Side-chain recognition between a minibinder and an antibiotic biosynthesis monooxygenase

The target is an antibiotic biosynthesis monooxygenase, or possibly one domain of it. The site approached by a 91-residue minibinder spans helices and loops, mixing aromatic rings and prolines with charged side chains.

Target sequence: MIARMWRGPVRKAQKQAYIEYLKETGLSDYAHTSGNRGVWLLCQDKGAEVEFTTLTLWDSIESIKAFAGEDYERARYYPRDREFLTRFDPKVEHFEVVEVAPR

Starting binder sequence: GVSYDSLSDEAKEAILDLFEEEGINLNEFFPTKSPELRRRQRRLRHRGRRLSDDEMYELVKKAAEKVKDPEAKAMLEKHVEFYEWIREQLQ

The predicted pose of the binder on its target:
Amino acid sequence: MIARMWRGPVRKAQKQAYIEYLKETGLSDYAHTSGNRGVWLLCQDKGAEVEFTTLTLWDSIESIKAFAGEDYERARYYPRDREFLTRFDPKVEHFEVVEVAPR
Amino acid sequence: GVSYDSLSDEAKEAILDLFEEEGINLNEFFPTKSPELRRRQRRLRHRGRRLSDDEMYELVKKAAEKVKDPEAKAMLEKHVEFYEWIREQLQ
Repeated sequence: MIARMWRGPVRKAQKQAYIEYLKETGLSDYAHTSGNRGVWLLCQDKGAEVEFTTLTLWDSIESIKAFAGEDYERARYYPRDREFLTRFDPKVEHFEVVEVAPR
Repeated sequence: GVSYDSLSDEAKEAILDLFEEEGINLNEFFPTKSPELRRRQRRLRHRGRRLSDDEMYELVKKAAEKVKDPEAKAMLEKHVEFYEWIREQLQ
């Protein structure tokens, strides 16, 4: 199982607007994608900015490629992201999930 | 910025018709608020895979040259400018 993590900061005043933007662009579509096992949209107050994290879990790199394309480590940005994001990282991080502890 | 959802019905249809003619899912380019449009567009698969950034850029550029509606053209031209700008940022 692979974890996929993207981070993007926005100005603090735009926190709520960015949350609504992400909801409008179909966060639920991740959960309906074959091979996806979970989607978390997280945020952290950094003072002048709020840093958002999209954390997703996937069965395999192949399921991620079906979602993100062959160049799956490359971040993809859309025009409206420019209205919000103060930093544009070129890469999305991927992690092997070593263990998920039972509850 | 100008979004697809803010366009006139005529401009929206002009863009939708062009992208459907090419077999391209509009949501790959212009995230929309409409759940119905998202369902309609999910059937469109460009070669059964997600488009690369270069493929997206060239298609938006072609669409901007081809579309007649001035509002739709202006929106597509702003997206072309964005793709050029983001390529510079990620180098």

All structures and outcomes described here are computed predictions, and none has been tested experimentally.

At the outset, the binder's fourth helix lays His79, Phe82, Trp85, Ile86 and Leu90 across a target patch formed by Tyr77, Tyr78, Pro79, Arg82, Phe88 and Pro90. Binder Arg50, Leu51, Asp53 and Met56 gather around target Arg76, while binder Pro31 and Lys33 reach target Thr25 and Glu24, respectively. Each mutant is made from the parent sequence, meaning the best design so far, and replaces it only if predicted to bind better. All mutations are in the binder.

For Glu81→Trp, predicted binding deteriorates. This fourth-helix glutamate has no lasting contact with the target, and the mutant cannot be placed reliably, so the contacts leave the loss unexplained.

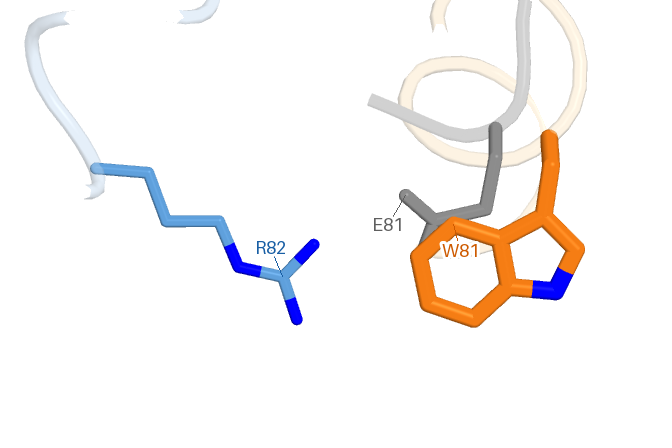
Glu81→Trp overlaid on the parent pose near target Arg82, with the old side chain gray, the new one orange and target residues blue. Throughout, dashed lines are the polar contacts of just the one model drawn; the text follows the consensus of the predictions, so the two can differ.

The mutant Ser52→Asp/Trp85→Glu is predicted to underperform the parent sequence. Binder loop residue Ser52 only grazes target Arg76, whereas Trp85 rests against target Arg82 and Phe88. No dependable binding arrangement emerges for the mutant. Exchanging a broad ring for a carboxylate plausibly costs packing, but the two mutations cannot be judged separately.

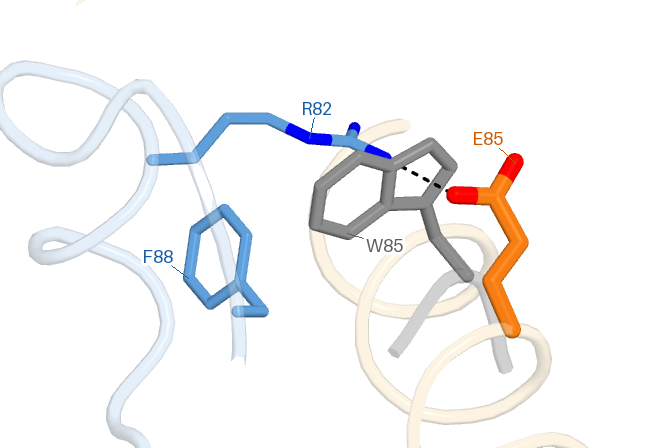
Trp85→Glu beside target Arg82 and Phe88.

Relative to the parent sequence, Asp53→Glu is expected to bind worse. In the binder's third helix, Asp53 forms a salt bridge with target Arg76. Glutamate keeps the charge yet leaves the binder's placement uncertain, which suggests that its extra methylene group is hard to accommodate.

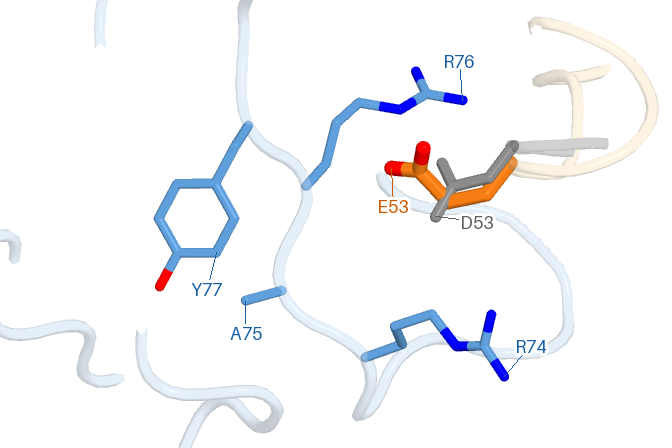
Asp53→Glu with target Arg74, Ala75, Arg76 and Tyr77.

On this prediction, Phe82→Ile/Ile86→Lys would make binding weaker. Binder Phe82 lies against target Tyr77, Tyr78, Pro79 and Arg82, and binder Ile86 against target Tyr77 and Phe88. The mutant has no well-defined pose. Either removing a ring or bringing a charge to this largely nonpolar patch could be responsible.

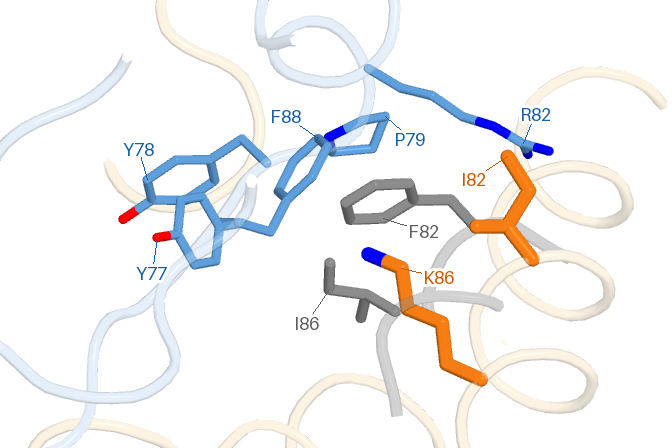
Phe82→Ile/Ile86→Lys overlaid on the parent pose, with target Tyr77, Tyr78, Pro79, Arg82 and Phe88.

With Thr32→Ala, modelled binding deteriorates. The loop threonine merely brushes target Glu24, yet the alanine mutant cannot be positioned with confidence. So faint a contact does not account for the result.

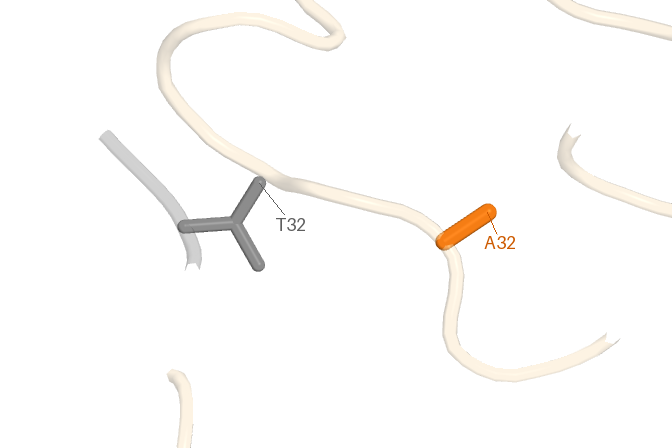
Thr32→Ala overlaid on the parent pose, with no target residue near enough to draw.

The mutant Lys33→Asp matches the parent sequence in predicted binding and is not retained. The loop lysine lies against target Glu24 and forms a salt bridge with it, while aspartate hardly reaches that residue. Since even charge reversal is tolerated, this ion pair seems to contribute little.

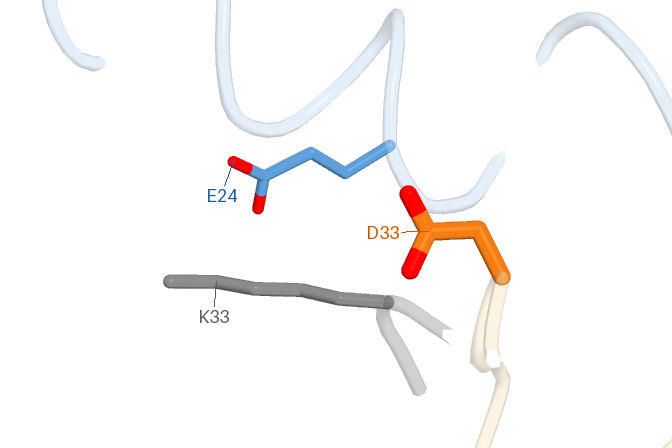
Lys33→Asp beside target Glu24.

Compared with the parent sequence, Arg50→Gln/Asp53→Trp is expected to bind worse. Binder loop residue Arg50 hydrogen-bonds to the backbone of target Phe67 and leans on Phe67, Ala68 and Arg76. The mutant's orientation is unresolved. Tryptophan adds bulk and cannot keep the salt bridge made by Asp53, although either mutation may contribute to the loss.

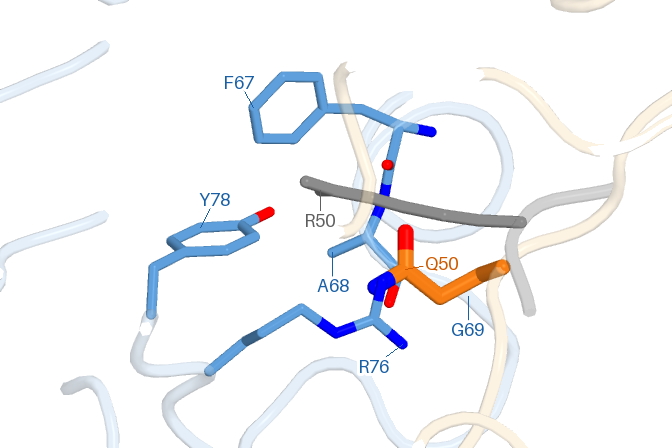
Arg50→Gln overlaid on the parent pose, near target Phe67, Ala68 and Arg76.

As modelled, Asp53→Asn would make binding stronger, and this mutant becomes the parent sequence. The salt bridge to target Arg76 gives way to hydrogen bonds with the backbone of target Ala75 and Tyr77. Nearby, binder Arg50 gains a backbone-to-backbone hydrogen bond with target Phe67, while binder Leu51 loses its backbone bond to target Arg76. An amide can both donate and accept hydrogen bonds, which probably suits this target loop better than a carboxylate of similar size.

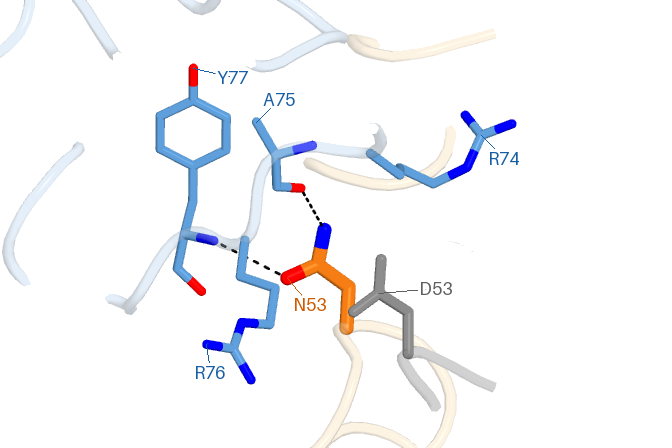
Asp53→Asn with target Arg74, Ala75, Arg76 and Tyr77.

For Phe82→Gly, predicted binding deteriorates sharply. Glycine offers nothing in place of the ring that meets target Tyr77, Tyr78, Pro79 and Arg82, and no reliable pose remains. Lost packing is a likely cause, perhaps compounded by glycine's tendency to loosen a helix.

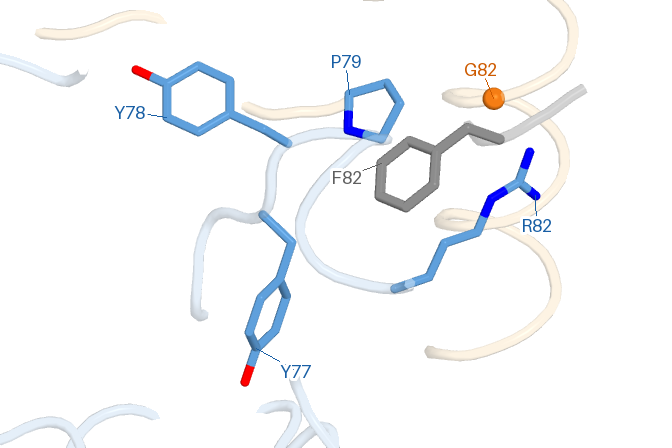
Phe82→Gly with target Tyr77, Tyr78, Pro79 and Arg82.

The mutant Met56→Tyr is predicted to fall far below the parent sequence. In the current parent, this third-helix methionine has no persistent target contact, and the mutant's placement is uncertain. A rigid ring might crowd its neighbours, but the contacts give no direct explanation.

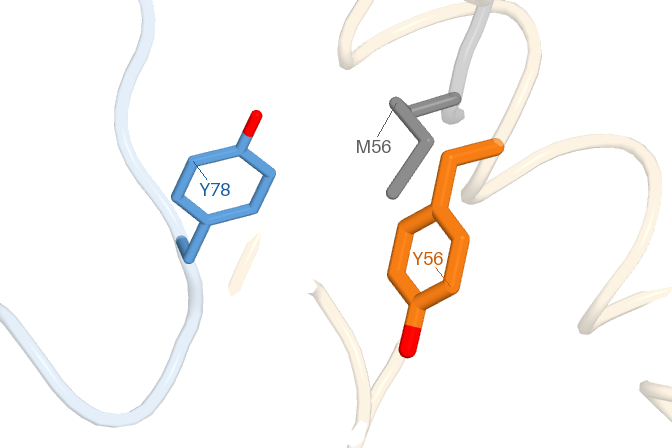
Met56→Tyr overlaid on the parent pose, near target Tyr78.

Relative to the parent sequence, Leu90→Val is expected to bind worse. Near the end of the fourth helix, leucine touches target Tyr77, Phe88 and Pro90, whereas the shorter valine misses Phe88. Binder Phe29 gains contact with target Pro79, and binder Tyr83 a hydrogen bond to the backbone of target Tyr77, but these apparently do not make up for the lost reach.

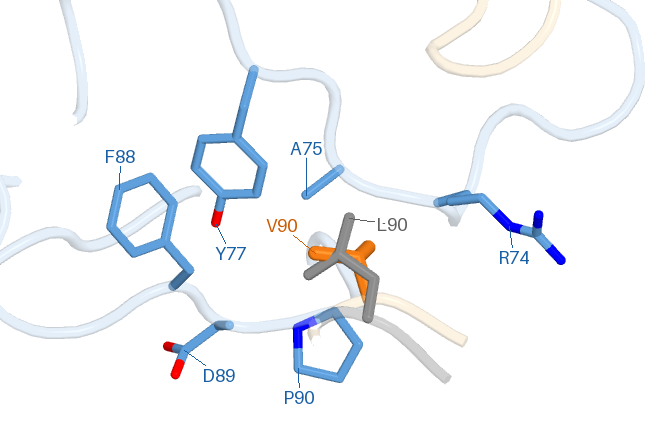
Leu90→Val near target Tyr77, Phe88 and Pro90.

On this prediction, Asn53→Gln would make binding much weaker. Asparagine bonds to the backbone of target Ala75 and Tyr77, but glutamine, carrying the same amide one carbon farther out, yields no trustworthy pose. Together with the glutamate mutant, this suggests that position 53 needs a short side chain, whether charged or neutral.

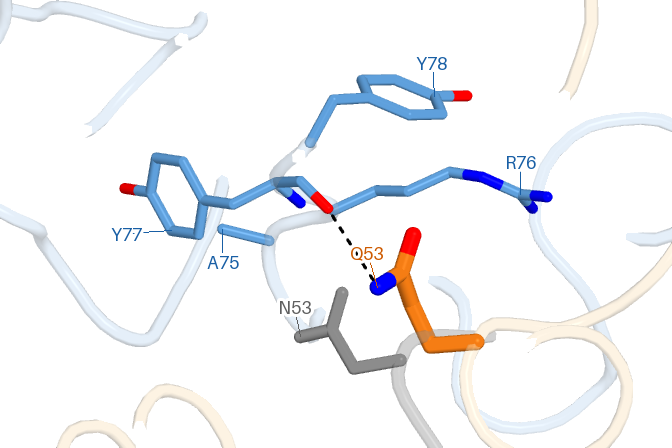
Asn53→Gln with target Ala75, Arg76, Tyr77 and Tyr78.

With Arg49→Glu, predicted binding holds steady, and the parent sequence stands. The loop arginine skims target Ala66, Phe67 and Gly69. In a shifted pose, glutamate rests on target Phe67 and its backbone hydrogen-bonds to target Arg76. Binder Arg50 meanwhile loses its packing against both residues and its backbone-to-backbone bond with Phe67, so gains and losses may cancel.

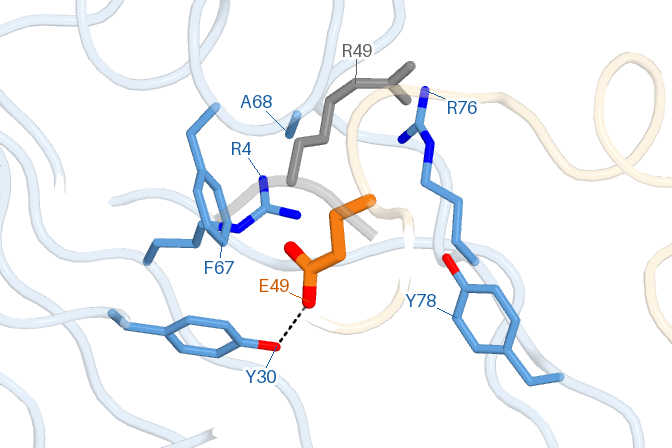
Arg49→Glu with the old binder overlaid on the new pose, near target Phe67, Ala68 and Arg76.

The mutant Arg49→Tyr is predicted to equal the parent sequence and is also set aside. Tyrosine makes only glancing contact with target Phe67. Binder Phe29 picks up target Pro79, while binder Arg50 stops packing against target Arg76. Position 49 appears tolerant of basic, acidic and aromatic side chains alike.

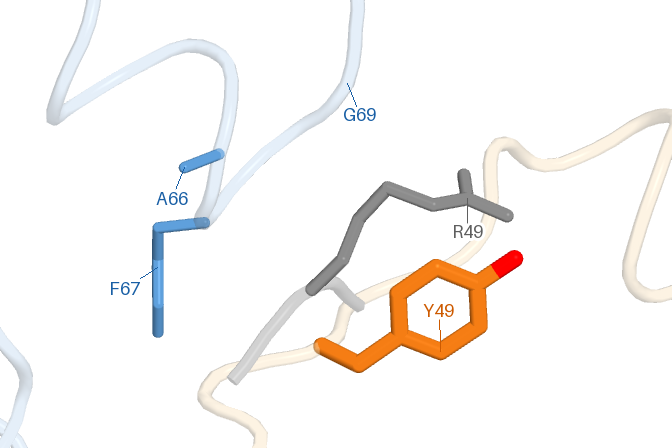
Arg49→Tyr with target Ala66, Phe67 and Gly69.

Against the parent sequence, Glu28→Phe/Arg50→Leu is expected to bind better, and both loop mutations are carried forward. Binder Glu28 lies against target Tyr78, whereas Phe28 finds no stable partner. Leu50 keeps the backbone-to-backbone bond with target Phe67 and the packing against Phe67 and Arg76, but gives up hydrogen bonds to target Tyr30 and Arg76. Binder Leu51 regains its backbone bond to that arginine. Removing a positive charge beside target Arg76 plausibly relieves repulsion, although neither mutation is tested alone.

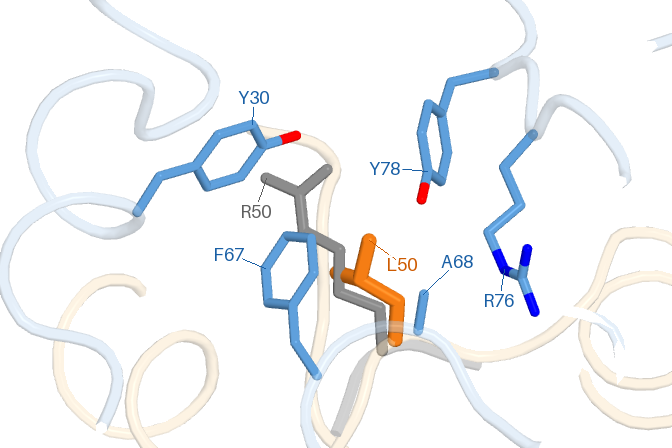
Arg50→Leu with target Tyr30, Phe67, Ala68, Arg76 and Tyr78.

As modelled, His79→Met/Phe82→Leu would make binding much weaker. Both original fourth-helix residues touch target Pro79, and Phe82 also meets target Tyr77, Tyr78 and Arg82. The mutant has no convincing placement. Leucine may be a poor substitute for a flat ring, but this pair alone cannot show which mutation is responsible.

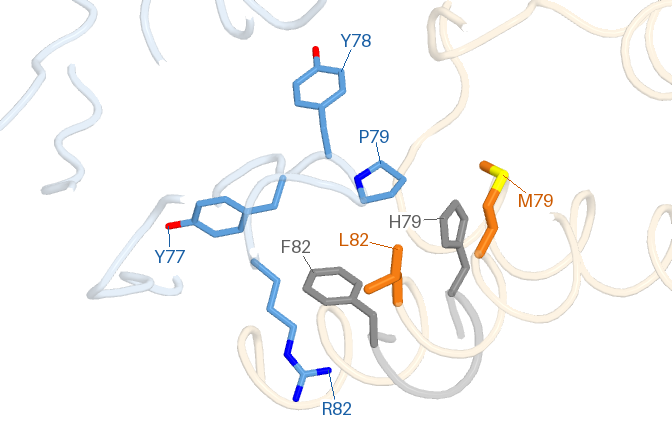
His79→Met/Phe82→Leu with target Tyr77, Tyr78, Pro79 and Arg82.

For Gln41→Met, predicted binding is essentially unchanged, and the mutation is not kept. Neither side chain at this second-helix position maintains contact with the target, which fits the neutral result.

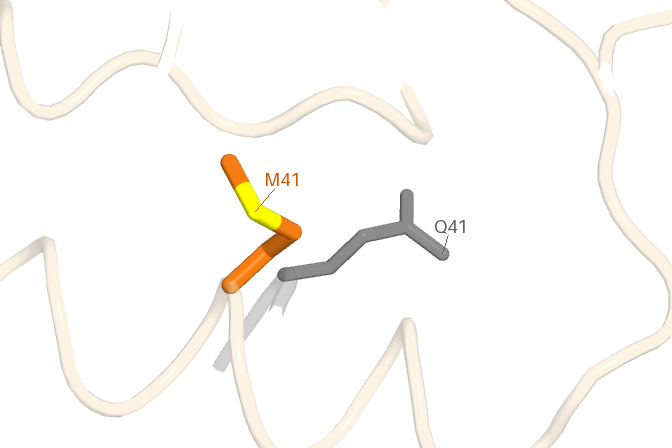
Gln41→Met, with no target residue near enough to draw.

The mutant Phe82→Trp/Ile86→Phe is predicted to underperform the parent sequence by a wide margin. Binder Trp82 retains target Tyr78, Pro79 and Arg82 but loses Tyr77, while Phe86 keeps isoleucine's partners, target Tyr77 and Phe88. On the same helix, binder Trp85 loses target Arg82 and Phe88, and binder Leu90 also loses Phe88. Binder Pro31, Arg38 and Arg45 gain contacts with target Arg80, Glu24 and Thr25, respectively, without offsetting the decline. The larger rings may hold their neighbours away from the surface.

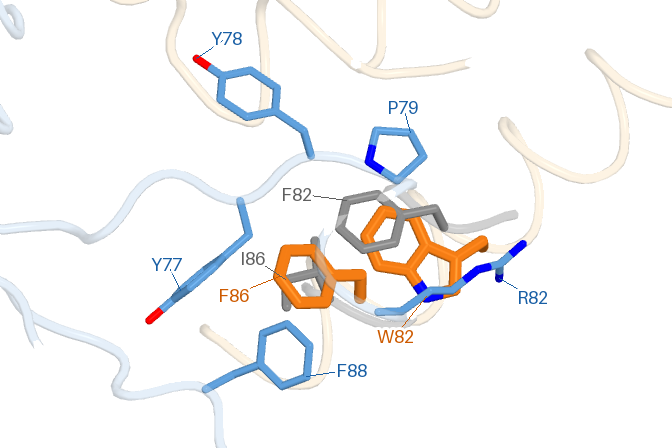
Phe82→Trp/Ile86→Phe with target Tyr77, Tyr78, Pro79, Arg82 and Phe88.

Relative to the parent sequence, His79→Met is expected to bind better, and it is adopted. Methionine rests against target Pro79, as histidine does. Elsewhere, binder Phe28 now meets target Arg80, and binder Arg45 touches target Thr25 and hydrogen-bonds to the backbone of target Glu24. A flexible nonpolar chain may fit the proline ring more comfortably and let these loops settle. The result also points to Phe82→Leu as the likely liability in the earlier pair.

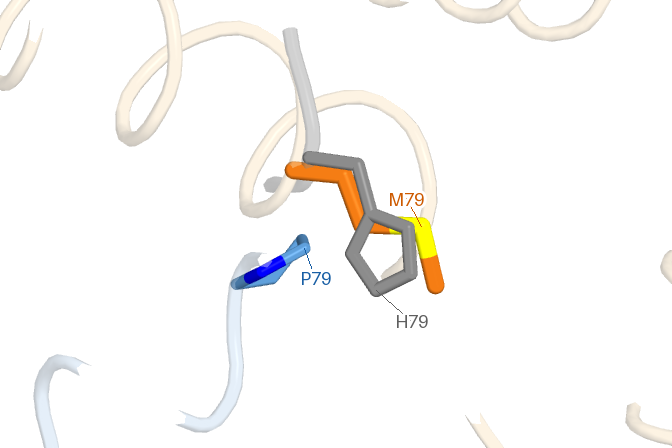
His79→Met beside target Pro79.

The best design overall carries Glu28→Phe/Arg50→Leu/Asp53→Asn/His79→Met. It is predicted to bind far better than the starting sequence, and its interface is modelled with confidence.

Final binder sequence: GVSYDSLSDEAKEAILDLFEEEGINLNFFFPTKSPELRRRQRRLRHRGRLLSNDEMYELVKKAAEKVKDPEAKAMLEKMVEFYEWIREQLQ

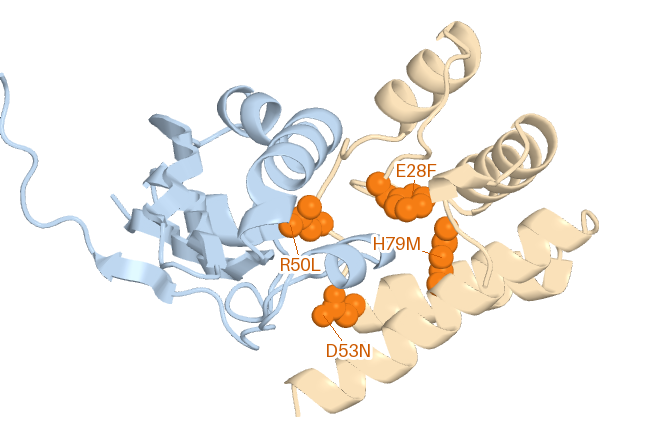
The final complex, with the target pale blue, the binder pale orange and side chains that differ from the start as orange spheres.

The predictions favor a closely fitted hydrophobic face on the binder's fourth helix. Met79 and Tyr83 meet target Pro79, and binder Phe82 spans target Tyr77, Tyr78, Pro79 and Arg82. Binder Trp85, Ile86 and Leu90 all reach target Phe88, the last two also covering Tyr77. Every mutant that replaces Phe82 fares worse, although only glycine is tested alone.

Around target Arg76, the predictions favor neutral side chains and hydrogen bonds to the target backbone. Position 53 is best served by the short amide of asparagine. Leucine at 50, which lies against target Phe67 and Ala68 in the final design, is favored in combination with phenylalanine at 28. Binder Arg45 adds backbone hydrogen bonds at target Glu24 and Thr25, while binder positions 33, 41 and 49 tolerate the replacements tried.

On the same computed evidence, the changes to avoid in the binder are a longer side chain at 53, a shorter one at 90, and combinations that put charges or larger rings on the hydrophobic helix face. Trp81, Ala32 and Tyr56 are also disfavored, even though the residues they replace make little contact with the target.